The binder, an antibody Fv, covered a largely helical surface of an orphan protein from Pseudoalteromonas, where aromatic and aliphatic side chains lay among acidic and polar ones. All structures and outcomes here were computed, and none was tested experimentally.

Target sequence: MNQAVLFNDDVSFDAQLQQLTFSAMANGQLIQCVIELTNFKLANKNEALVYFQLYKFDYEELAEQLIEDEEYDDNGLIVITQEF

Starting Fv: VH: DVQLQESGPSLVKPSQTLSLTCSVTGDSIERDVWSWIRKFPGNRLEYMGYVYGDDYTGYNPSLKSRISITRDTSKNQYYLDLNSVTTEDTATYYCANFARDYWGQGTLVTVSA VL: DIVLTQSPATLSVTPGNSVSLSCRASQSIGNNLHWYQQKSHESPRLLIKYASTLESGIPSRFSGSGSGTDFTLSINSVETEDFGMYFCQQRGDLIFTFGGGTKLEIK

Numbering runs sequentially along each chain, with no antibody scheme. Binder residues are marked heavy or light, and unmarked ones belong to the target. At the start, the heavy chain lay against Val50, Gln53 and Leu54, while the light chain reached Tyr55, Asp58 and the terminal Phe84. Each step was compared with the parent, the best design up to that point.

The first step combined light Asn32 to Trp in CDR-L1 with light Arg91 to Lys in CDR-L3, and was predicted to be beneficial. The asparagine had only grazed Tyr55 and Phe84, whereas the tryptophan packed against both and hydrogen-bonded to Tyr55. The lysine gave up the arginine's backbone hydrogen bond to Tyr55 and bonded to the Phe84 backbone. A large ring plausibly suited these aromatic neighbors, but this step could not apportion credit. Both mutations were carried forward.

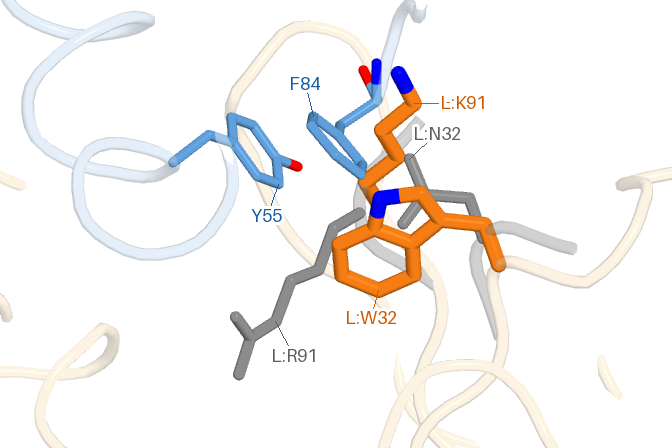
Light Asn32 to Trp and light Arg91 to Lys beside Tyr55 and Phe84, with old side chains gray, new ones orange and target residues blue. Each close-up shows one of several predicted models, with close polar atoms joined by dashes; the text counts only contacts that most of the models share.

Light Thr53 to Arg, in CDR-L2, was expected to enhance affinity. The threonine had made no lasting contact, but the arginine formed salt bridges with Asp58 and Glu61. Reaching this acidic patch apparently outweighed a lost hydrogen bond between heavy Asp32 and Gln53, and the mutation was kept.

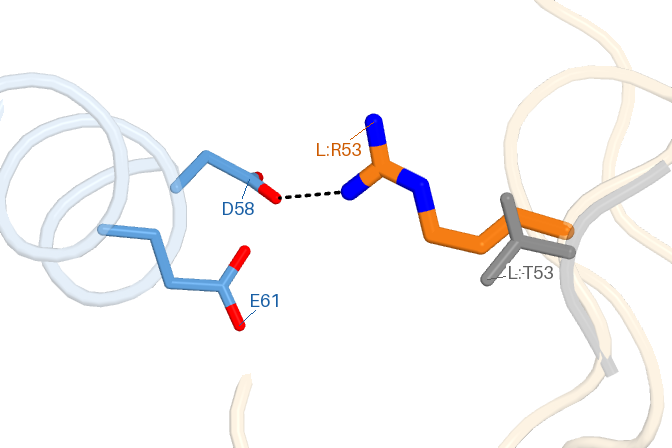
Light Thr53 to Arg, with Asp58 and Glu61.

Heavy Tyr52 to Phe, in CDR-H2, together with light Trp32 to Asn was inferior by the score. The phenylalanine still packed against Leu49 and Val50 and added Gln53. The asparagine touched Phe84 but lost Tyr55, and light Arg53 lost its bridge to Asp58. The light-chain losses seemed the likelier cause, although neither mutation was isolated here.

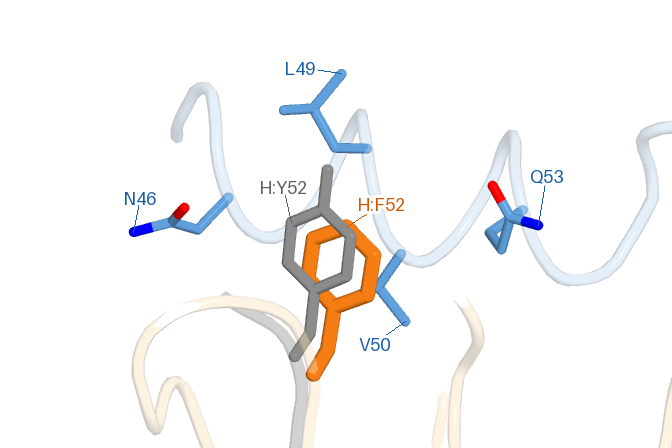
Heavy Tyr52 to Phe, with Asn46, Leu49, Val50 and Gln53.

Light Phe96 to Val, in CDR-L3, was computed to be strongly unfavorable. The ring had rested on Leu54, while the valine merely brushed Tyr55. The pose shifted, breaking the hydrogen bond from light Trp32 to Tyr55, so the ring may have helped seat the whole binder.

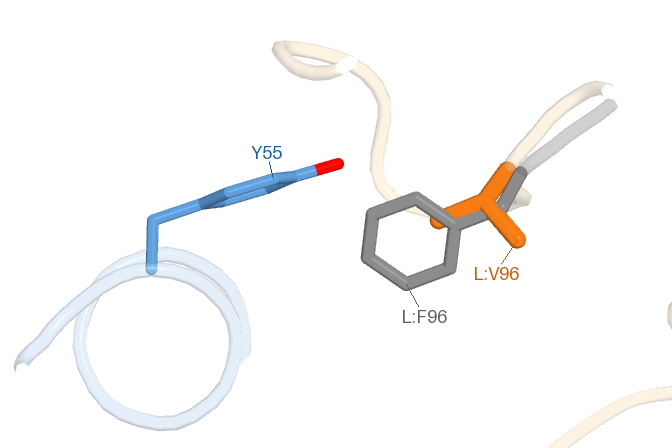
Light Phe96 to Val near Tyr55, with the old binder laid onto the new pose.

Heavy Tyr52 to Arg was predicted to be very harmful. No reliable pose emerged, leaving no new contacts to inspect. The tyrosine had covered Leu49 and Val50, a nonpolar patch that probably tolerated a charge poorly.

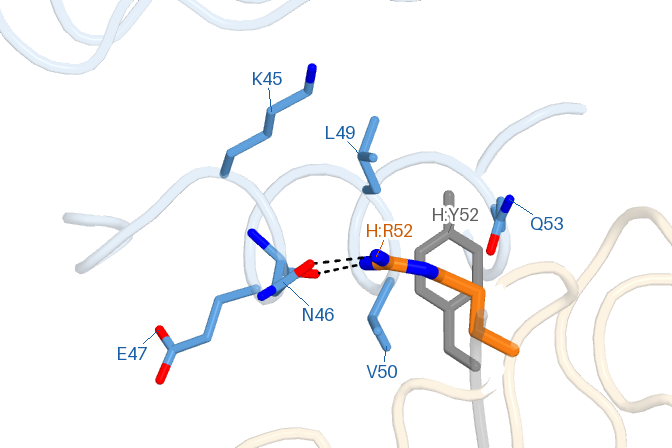
Heavy Tyr52 to Arg, with Lys45, Asn46, Glu47, Leu49, Val50 and Gln53.

Heavy Val33 to Trp in CDR-H1, paired with heavy Ala99 to Val in CDR-H3, was far inferior by the score. The variant could not be placed with confidence. Both original side chains had packed against Leu54, the valine also against Val50 and Gln53. Extra bulk may have crowded the helix, though either mutation could have been responsible.

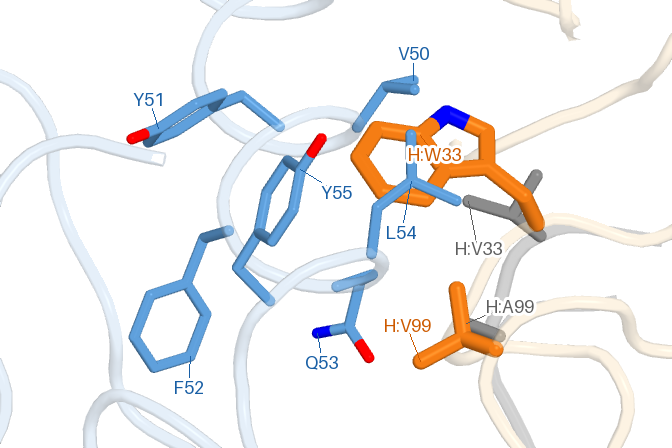
Heavy Val33 to Trp and heavy Ala99 to Val, laid onto the parent's pose beside Val50 through Tyr55.

Light Lys91 to Arg, a reversion, was predicted to be helpful. Where the lysine had engaged Phe84, the arginine packed against Tyr55 and hydrogen-bonded to it. Light Asn31 now bonded to the Phe84 backbone, and light Trp32 gained Phe40 while losing its hydrogen bond to Tyr55. The flat guanidinium group perhaps fitted the tyrosine better, and the first step's gain now seemed attributable to the tryptophan. This variant became the parent.

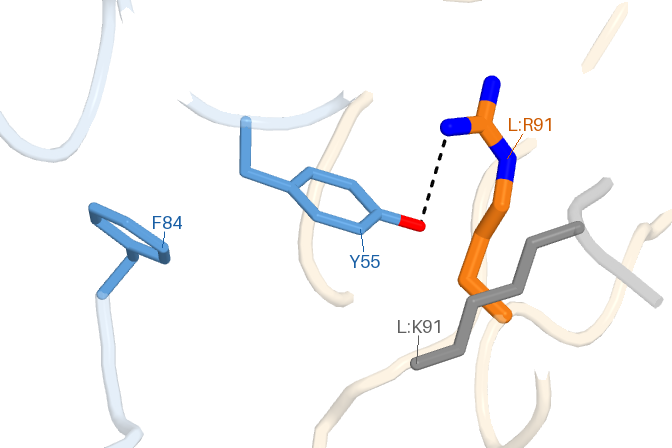
Light Lys91 to Arg, with Tyr55 and Phe84.

Light Gly92 to Trp, in CDR-L3, was predicted to be neutral. The glycine had scarcely reached Phe40, and the tryptophan packed against both Asn39 and Phe40. The contacts did not explain why this brought no gain, and the parent stayed unchanged.

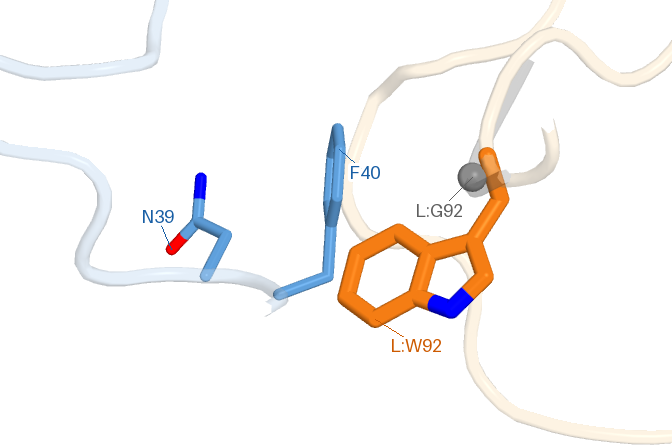
Light Gly92 to Trp, with Asn39 and Phe40.

Heavy Arg31 to Asn, in CDR-H1, was predicted to be harmless. The salt bridge to Asp9 gave way to a faint touch on Gln53, suggesting that the bridge had contributed little. The mutation was not kept.

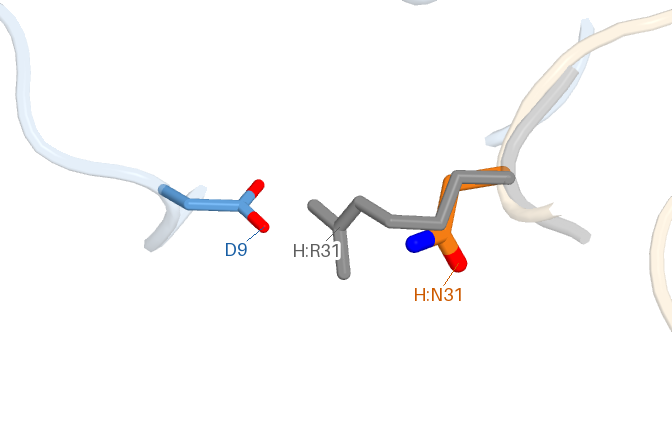
Heavy Arg31 to Asn, with Asp9.

Heavy Arg31 to Lys was level with the parent by the score. The lysine preserved the charge but only skimmed Asp9 and Gln53. Pairing with Asp9 again seemed dispensable, and the arginine stayed.

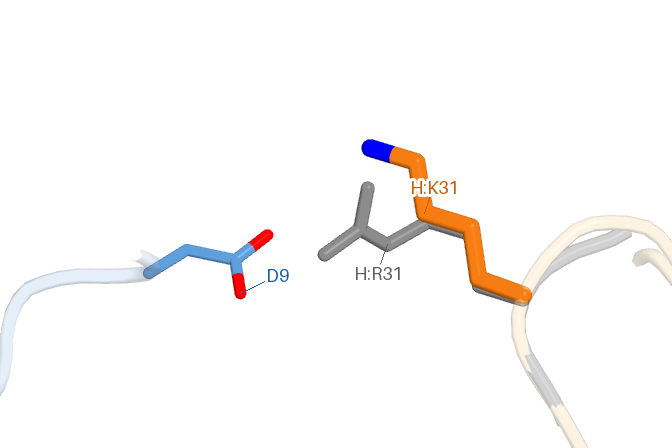
Heavy Arg31 to Lys, with Asp9.

Light Trp32 to Asn, on its own, was expected to reduce affinity sharply. In this parent the tryptophan packed against Asn39, Phe40, Tyr51, Tyr55, Gln82 and Phe84 and hydrogen-bonded to the Gln82 backbone. The asparagine barely reached Tyr55 and Phe84, and light Asn31 lost its backbone partner. A small amide evidently could not fill this aromatic site.

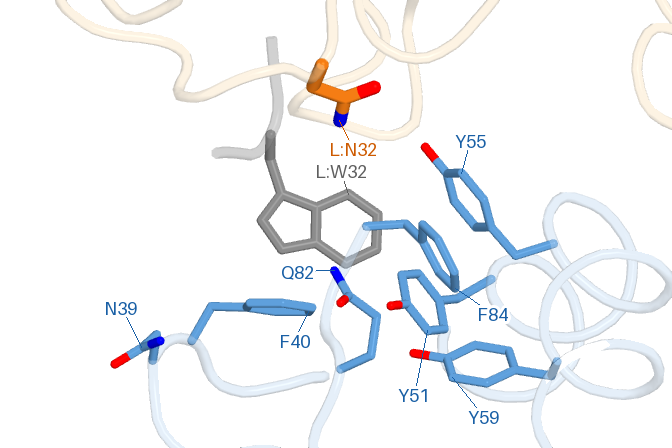
Light Trp32 to Asn, with Asn39, Phe40, Tyr51, Tyr55, Tyr59, Gln82 and Phe84.

Light Trp32 to Leu was computed to be unfavorable. Of the tryptophan's partners, the leucine retained only Phe84. It cost less than asparagine, which suggested that hydrophobicity helped but could not replace the indole's breadth and hydrogen-bond donor.

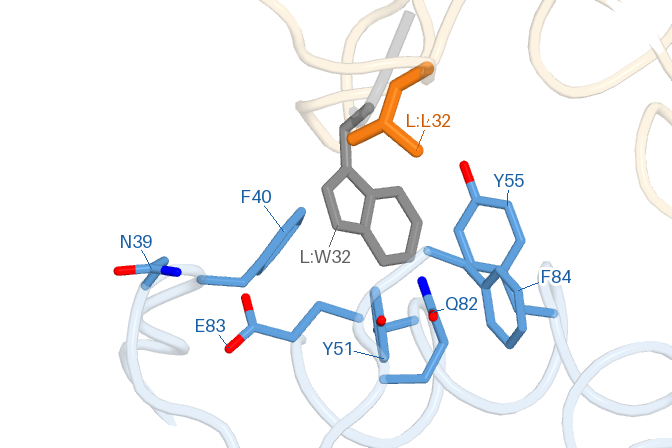
Light Trp32 to Leu, with Asn39, Phe40, Tyr51, Tyr55 and Gln82 through Phe84.

Heavy Tyr52 to Phe with light Trp32 to Asn, repeated on the newer parent, was predicted to be strongly deleterious. The phenylalanine held Leu49 and Val50 but not Gln53, the asparagine kept only Phe84, and light Arg91 lost its hydrogen bond to Tyr55. Asparagine alone had already caused a large drop, so the phenylalanine's own effect remained unknown.

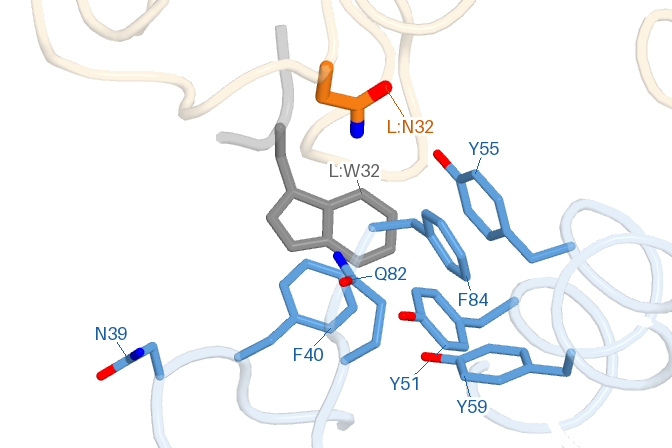
Light Trp32 to Asn, with Asn39, Phe40, Tyr51, Tyr55, Tyr59, Gln82 and Phe84.

Light Leu94 to Gly, in CDR-L3, was expected to reduce affinity greatly. The leucine had nestled against Leu42, Glu47, Val50 and Tyr51, and glycine maintained none of these contacts. Removing the side chain probably left a hydrophobic gap and may have loosened the loop.

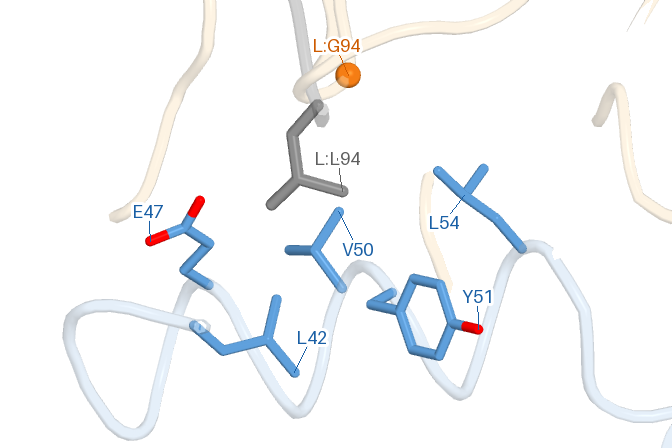
Light Leu94 to Gly, with Leu42, Glu47, Val50, Tyr51 and Leu54.

Light Gly92 to Tyr was computed to make little difference. The ring packed against Asn39 and Phe40, with a new hydrogen bond to the Asn39 backbone. As with tryptophan, added contact here brought no evident reward, and the glycine remained.

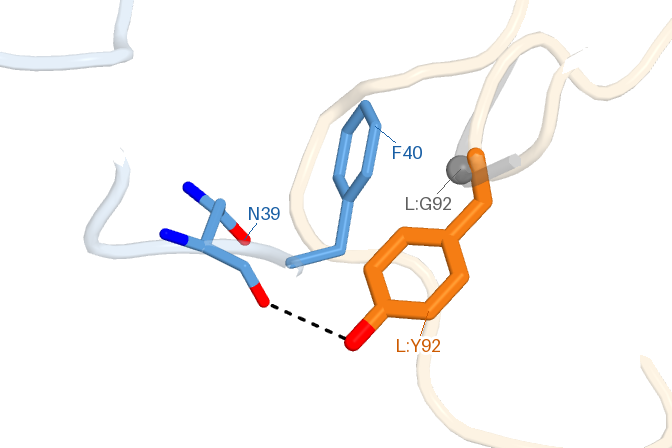
Light Gly92 to Tyr, with Asn39 and Phe40.

Light Tyr50 to Gly, in CDR-L2, was predicted to be harmful. The tyrosine had packed against Tyr55, Asp58 and Phe84 and hydrogen-bonded to Asp58, all of which was lost. New packing of light Arg91 against Phe40 and Tyr51 apparently did not compensate.

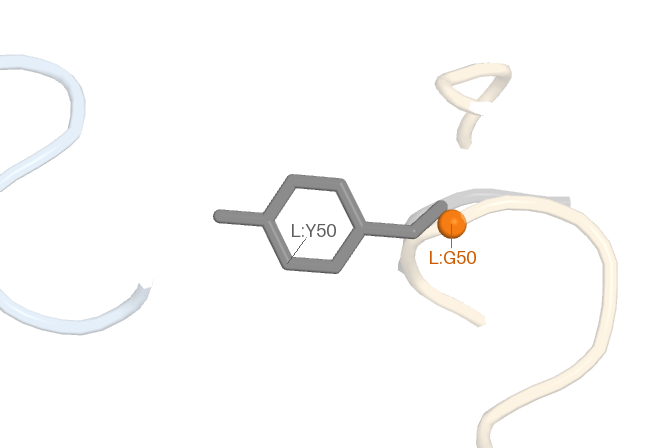
Light Tyr50 to Gly, with the old binder laid onto the new pose and no target residue near enough to draw.

Heavy Tyr56 to Ser in CDR-H2, combined with light Arg91 to Lys, was computed to be highly unfavorable. The serine kept Asn46 but lost Val50, and the lysine again traded Tyr55 for Phe84. Lysine had already fared worse than arginine there, so the missing ring could not take all the blame.

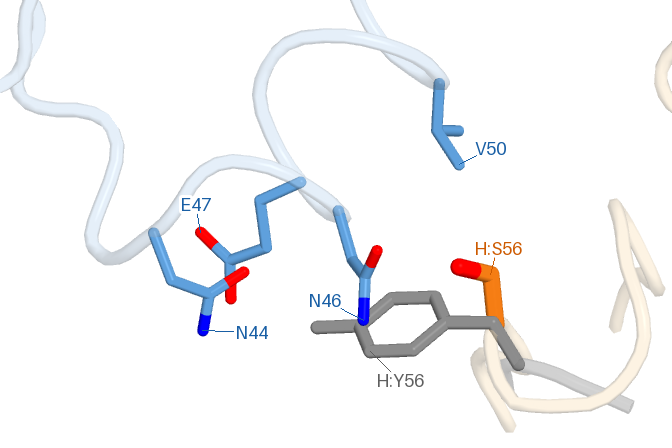
Heavy Tyr56 to Ser, with Asn44, Asn46, Glu47 and Val50.

Light Tyr50 to Asn was far inferior by the score. The asparagine kept Phe84 but lost Tyr55 and Asp58, so a short polar group seemed no substitute for a ring bearing a hydroxyl. The contacts did not explain why it fared worse than glycine.

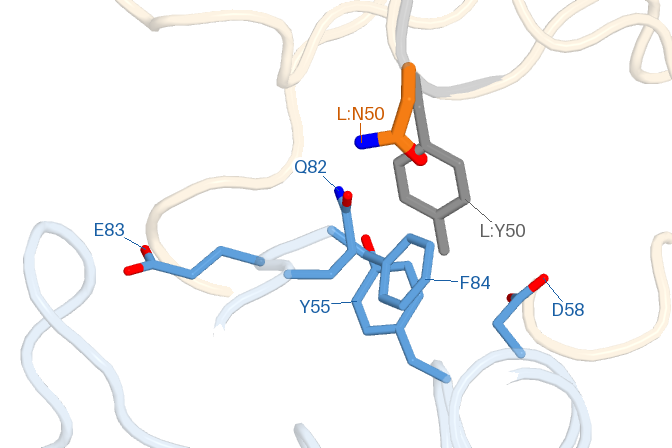
Light Tyr50 to Asn, with Tyr55, Asp58 and Gln82 through Phe84.

The best design overall came from the seventh step and differed from the start only by light Asn32 to Trp and light Thr53 to Arg. It was far superior to the start by the score, with a confidently predicted interface.

Final Fv: VH: DVQLQESGPSLVKPSQTLSLTCSVTGDSIERDVWSWIRKFPGNRLEYMGYVYGDDYTGYNPSLKSRISITRDTSKNQYYLDLNSVTTEDTATYYCANFARDYWGQGTLVTVSA VL: DIVLTQSPATLSVTPGNSVSLSCRASQSIGNWLHWYQQKSHESPRLLIKYASRLESGIPSRFSGSGSGTDFTLSINSVETEDFGMYFCQQRGDLIFTFGGGTKLEIK

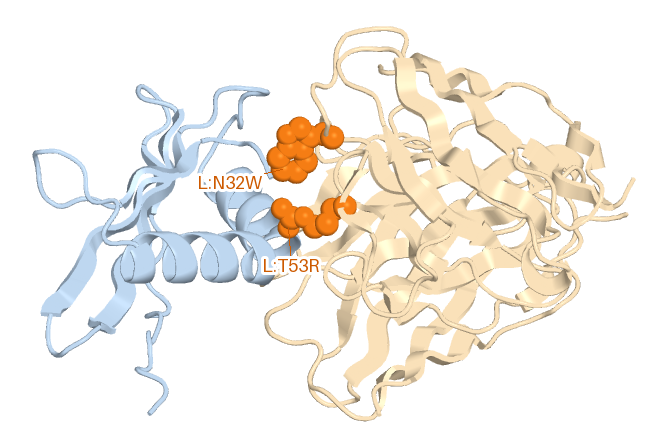
The final complex, with the target pale blue, the binder pale orange and side chains that differ from the start as orange spheres.

The predictions favored a binder that filled the aromatic site around Phe40, Tyr51, Tyr55 and Phe84 with light Trp32, flanked by light Tyr50 and light Arg91. They favored a long positive side chain at light 53, facing Asp58. Along the helix, they favored hydrophobic cover from light Leu94 at Val50 and Tyr51, light Phe96 at Leu54, and an aromatic ring at heavy 52 over Leu49 and Val50. They disfavored shrinking light 32, 50, 94 or 96, placing arginine at heavy 52, and enlarging heavy 33 and 99 together. Heavy 31 and light 92 tolerated the substitutions tried but offered no predicted gain.